Interviewer: The target is ribonuclease HI from Burkholderiales: MAQHPTLPVAQPAPPGLWVIHCDGSAIPNPGRMGLGATLLAPDGQQHSLSLTSSLVGCNNEAELRALIAALQHAHALGARAVAVYSDSTILIEQLQPPQQDKRAPAPIARLAEWFDNARAWLARFDSVQLQWIPRHRNSAADTLARAALGAPAKVAQHPSHKKKKR

The starting minibinder is: NKVDDFIKVIEGYSAEMEAIGDVDALYEKWREFDRAHYRFGSGNPDLSEGEVTLLYQRFSDLKDVIDELVAELLQ

Designer: Every structure and binding effect here is a model's prediction, plausible but never measured.

Interviewer: What does Q57M do in the binder's helix 3?

Designer: It is predicted to bind far more weakly. Q57 forms a backbone-to-backbone hydrogen bond with target N29, which methionine only grazes. Binder S60 also loses its hydrogen bonds to target N29 and N59, so the disturbance seems to spread along the helix.

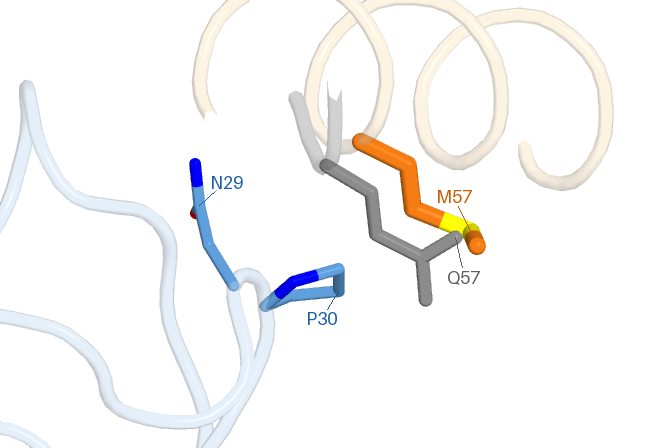
Q57M beside target N29 and P30, with the old side chain gray, the new one orange and target residues blue. Each close-up shows one of several predicted models, with close polar atoms joined by dashes; only those that persist from model to model count as bonds in the text.

Interviewer: And S60H, a turn further along?

Designer: A large predicted loss. Serine hydrogen-bonds to target N29 and N59, whereas the histidine mutant cannot be placed reliably. The ring may be too bulky for this polar spot.

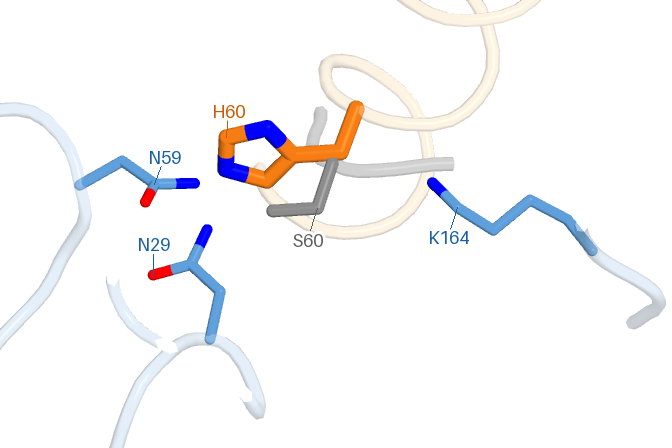
S60H with target N29, N59 and K164.

Interviewer: What about N44Q, in the binder's loop?

Designer: Predicted binding is essentially unchanged, so the start remains the baseline. The backbone hydrogen bonds from binder positions 44 and 42 to target R110 both disappear, suggesting they are dispensable.

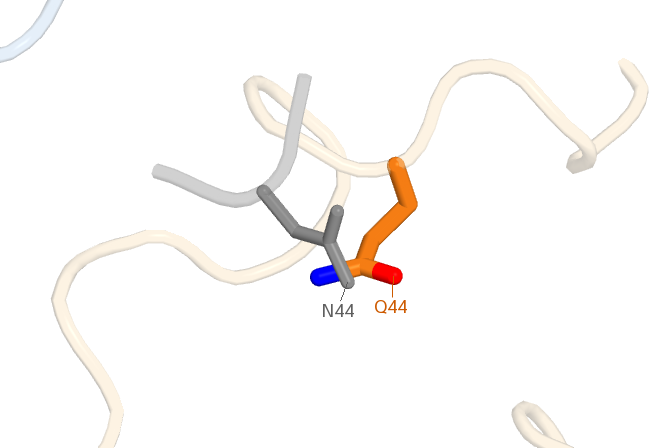
N44Q, with no target residue near enough to draw.

Interviewer: How does R31L fare in helix 2?

Designer: It comes out far behind in the prediction. Arginine hydrogen-bonds to target T89, forms a salt bridge with E93 and rests against W132. Leucine yields no dependable binding arrangement, perhaps because pure hydrocarbon suits this partly polar patch poorly.

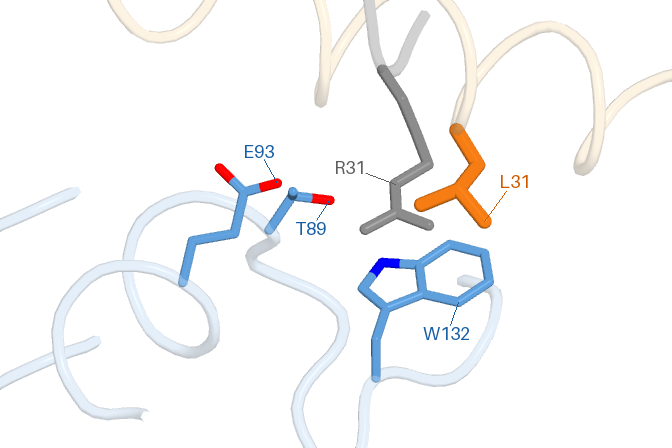
R31L with target T89, E93 and W132.

Interviewer: What happens with D67E in helix 3?

Designer: The mutant is predicted to bind much worse. Aspartate forms salt bridges with target R135 and K154; with glutamate, the binder's placement becomes uncertain. Since the charge is the same, the extra length is the likely problem.

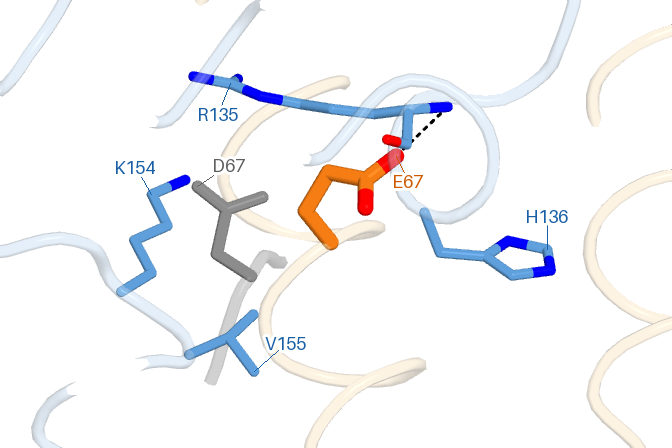
D67E with target R135, H136, K154 and V155.

Interviewer: And the same exchange in helix 2, D34E?

Designer: It is predicted to bind far more tightly and becomes the baseline. Both acids lie against target T89 and hydrogen-bond to its side chain and backbone, so the contacts alone don't explain the gain. Glutamate's reach might allow those bonds with less strain.

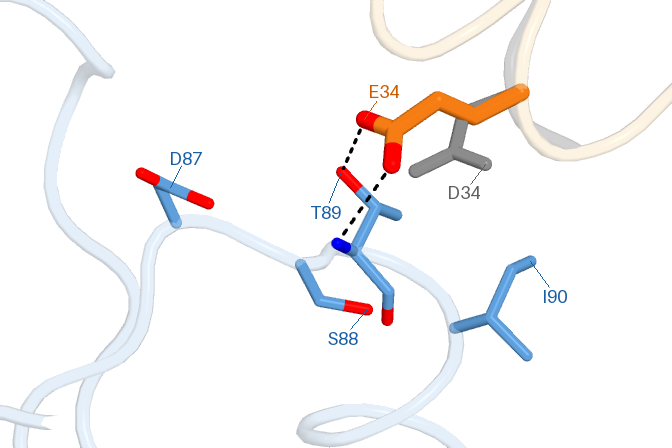
D34E with target D87, S88, T89 and I90.

Interviewer: What does I66L do on that background?

Designer: It comes out level in the prediction and is not kept. In helix 3, isoleucine has no consistent target contact and leucine merely brushes target R135, so the position looks peripheral.

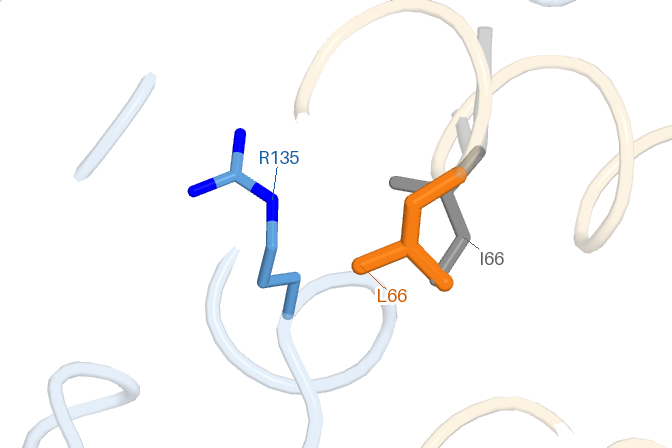
I66L with target R135.

Interviewer: How about E34Q?

Designer: The predicted loss is large. Glutamate's bonds to target T89 vanish, and glutamine finds no lasting partner. The binder shifts, and its R35 no longer rests against target E93. As the side chains are similar in size, the charged carboxylate, a stronger hydrogen-bond acceptor, probably matters.

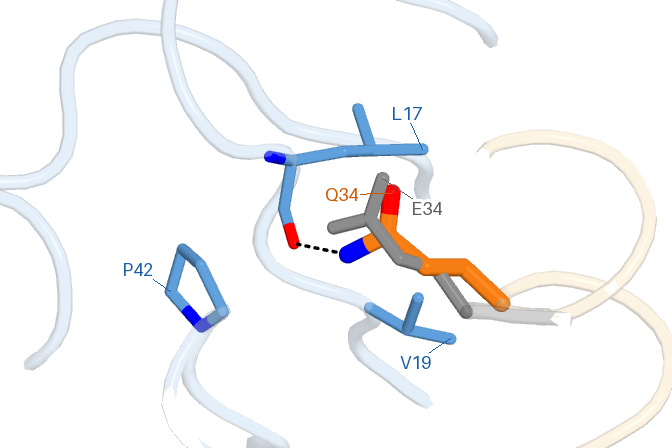
E34Q with target L17, V19 and P42, the old binder overlaid on the new pose.

Interviewer: And S42N, in helix 2?

Designer: It is predicted to bind worse. Serine's backbone hydrogen bond to target R110 gives way to asparagine packing against target I108. N44Q shed that bond without penalty, so accommodating the larger side chain may be the real cost.

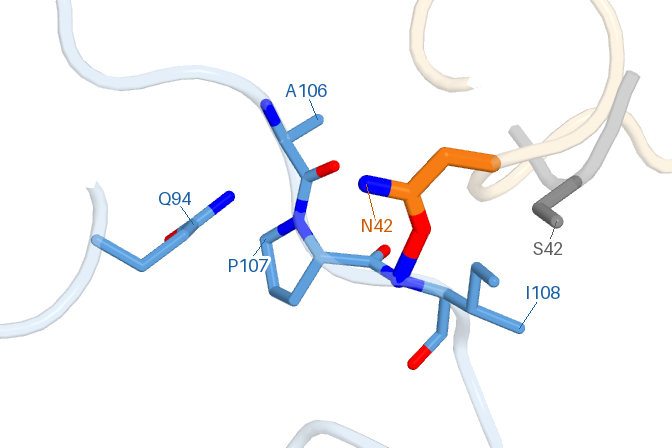
S42N with target Q94, A106, P107 and I108, the old binder overlaid on the new pose.

Interviewer: What about L74K, near the end of helix 3?

Designer: That falls far behind in the prediction. Leucine sits against target H136, while the lysine mutant has no clear docking position. The histidine ring may prefer an uncharged, greasy neighbor.

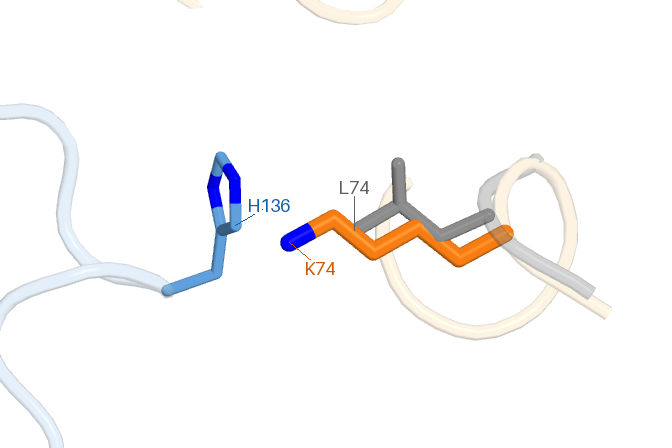
L74K with target H136, the mutant overlaid on the baseline's pose.

Interviewer: Back in helix 2, what does R31K do?

Designer: Predicted binding holds steady, and the baseline keeps arginine. Lysine still lies against target T89 and W132, but lacks the hydrogen bond to T89 and the salt bridge to E93. Taken with R31L, this suggests that a long, positively charged side chain matters more than those particular bonds.

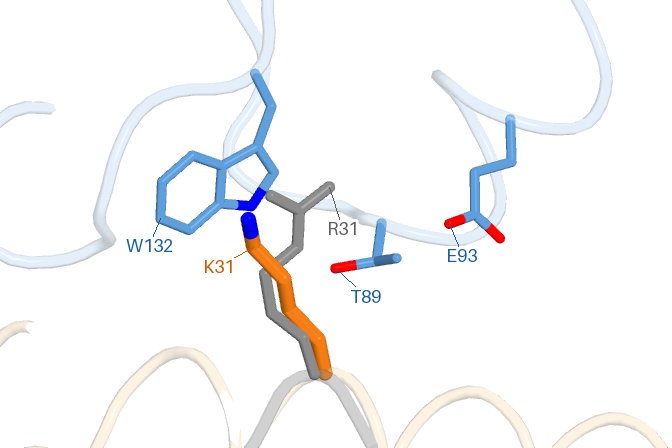
R31K with target T89, E93 and W132.

Interviewer: And F59L in helix 3?

Designer: There is no clear predicted gain or loss, so phenylalanine stays. Its ring presses against target N59, whereas leucine only skims target N29 and N59. That packing apparently contributes little.

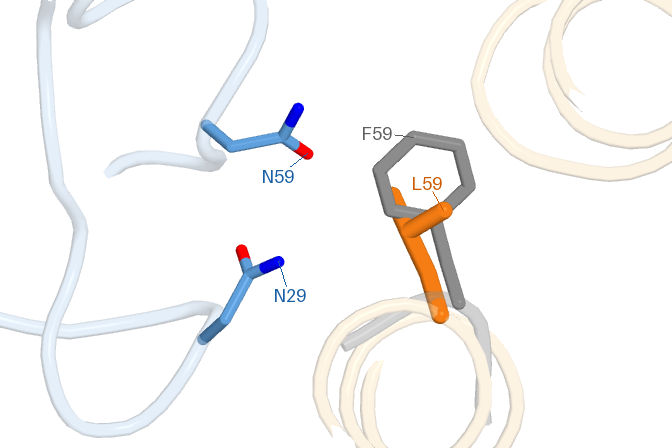
Binder F59L with target N29 and N59.

Interviewer: How does Y38A fare in helix 2?

Designer: It comes out ahead in the prediction and joins D34E in the baseline. Tyrosine touches target I90, Q94 and I108; alanine reaches only I90. Losing contacts doesn't itself explain a gain, but the ring may have crowded this surface, with helix-friendly alanine fitting more easily.

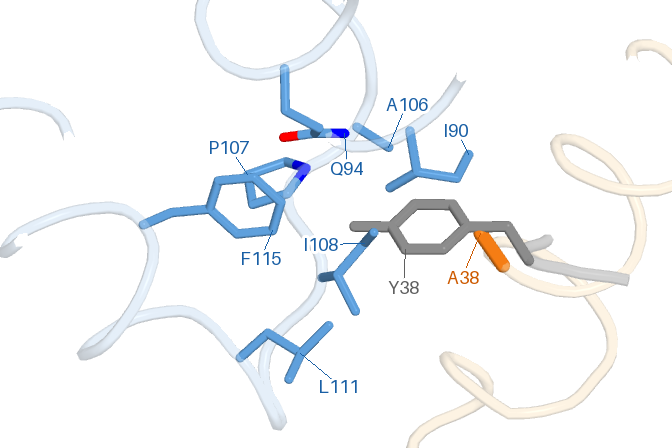
Y38A with target I90, Q94, I108 and their neighbors.

Interviewer: What about H37F, next door?

Designer: It is predicted to bind much more weakly. Histidine has no persistent target contact, yet phenylalanine leaves the complex ill-defined. The contacts offer no explanation; an effect on the binder's own helix packing is possible.

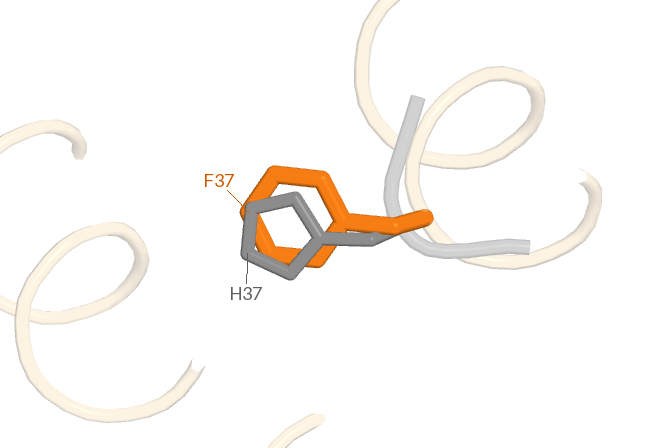
H37F overlaid on the baseline's pose, with no target residue near enough to draw.

Interviewer: And L74N?

Designer: A large predicted loss. Where leucine leans on target H136, asparagine gives no trustworthy placement. With charged and neutral polar replacements both behind, hydrophobic packing looks important here.

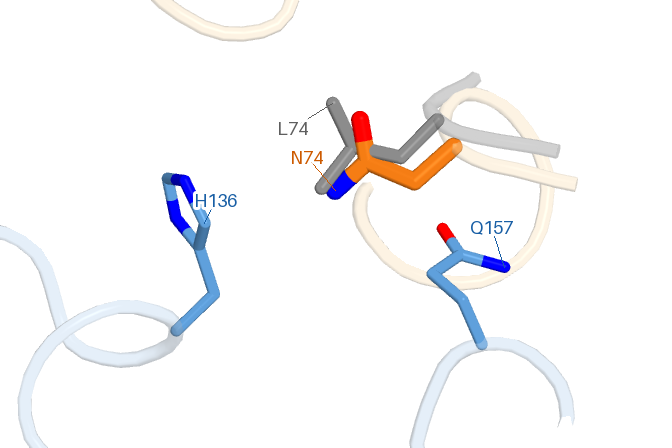
L74N with target H136 and Q157, the mutant overlaid on the baseline's pose.

Interviewer: What does Y27E do in helix 2?

Designer: It is predicted to bind about as well, and is not carried forward. Tyrosine spans target W132, P134, R135 and H136, hydrogen-bonding to the side chain and backbone of H136. Glutamate retains just the P134 packing and the bond to the H136 side chain, which may be enough.

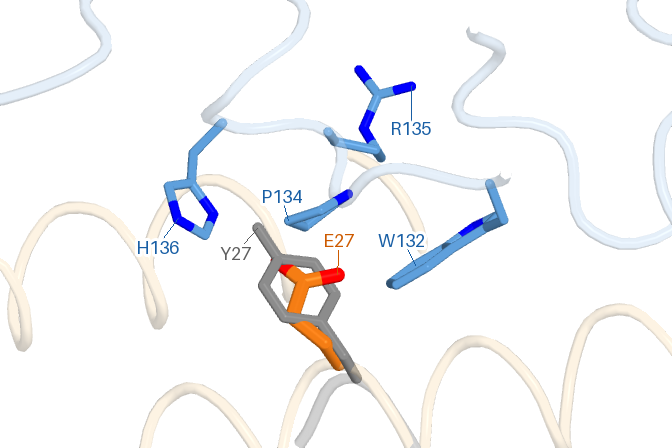
Y27E with target W132, P134, R135 and H136.

Interviewer: How about E34Y?

Designer: The prediction puts it far behind. Glutamate hydrogen-bonds to target T89, but with tyrosine no convincing complex emerges. A bulky, neutral ring presumably cannot stand in for the carboxylate.

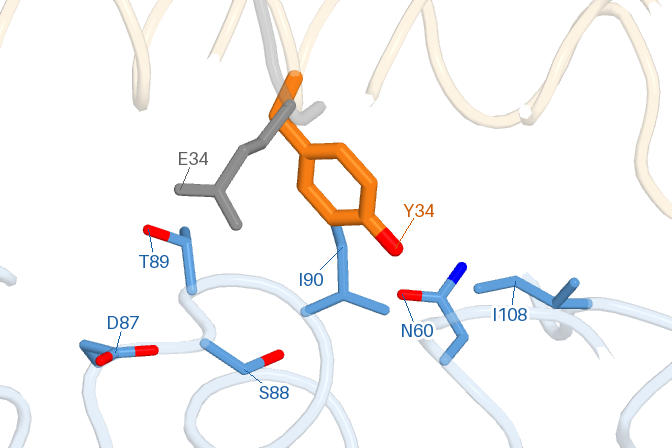
E34Y with target N60, D87, S88, T89, I90 and I108, the mutant overlaid on the baseline's pose.

Interviewer: Which design is best overall?

Designer: D34E/Y38A, which has a confidently modelled interface and is predicted to bind far more tightly than the start. Its sequence is: NKVDDFIKVIEGYSAEMEAIGDVDALYEKWREFERAHARFGSGNPDLSEGEVTLLYQRFSDLKDVIDELVAELLQ

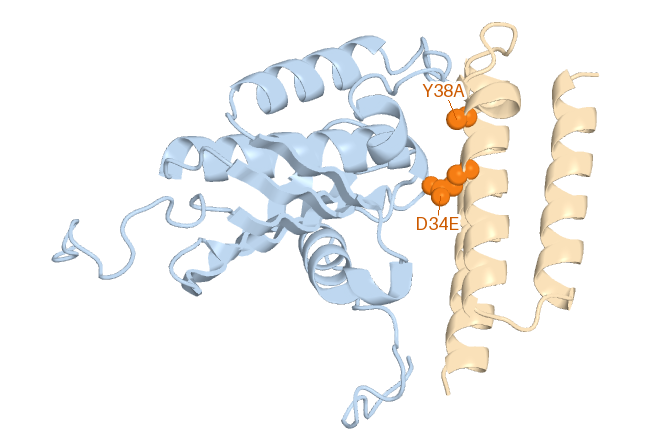
The final complex, with the target pale blue, the binder pale orange and the D34E/Y38A side chains as orange spheres.

Interviewer: So what does this target want from a binder?

Designer: On binder helix 2, the predictions favor glutamate at 34 facing target T89, arginine or lysine at 31 beside target T89 and W132, and a small alanine at 38 against target I90. On helix 3, they favor Q57 and a small, polar S60 by target N29, a short acid at 67 between target R135 and K154, and hydrophobic L74 against target H136.

Binder positions 27, 44, 59 and 66 tolerate the substitutions tried. The predictions argue against neutral residues at 34, leucine at 31, methionine at 57, phenylalanine at 37, polar residues at 74, and larger side chains at 42, 60 or 67. Length needs matching site by site: lengthening aspartate to glutamate is a large predicted gain at 34 and a large predicted loss at 67.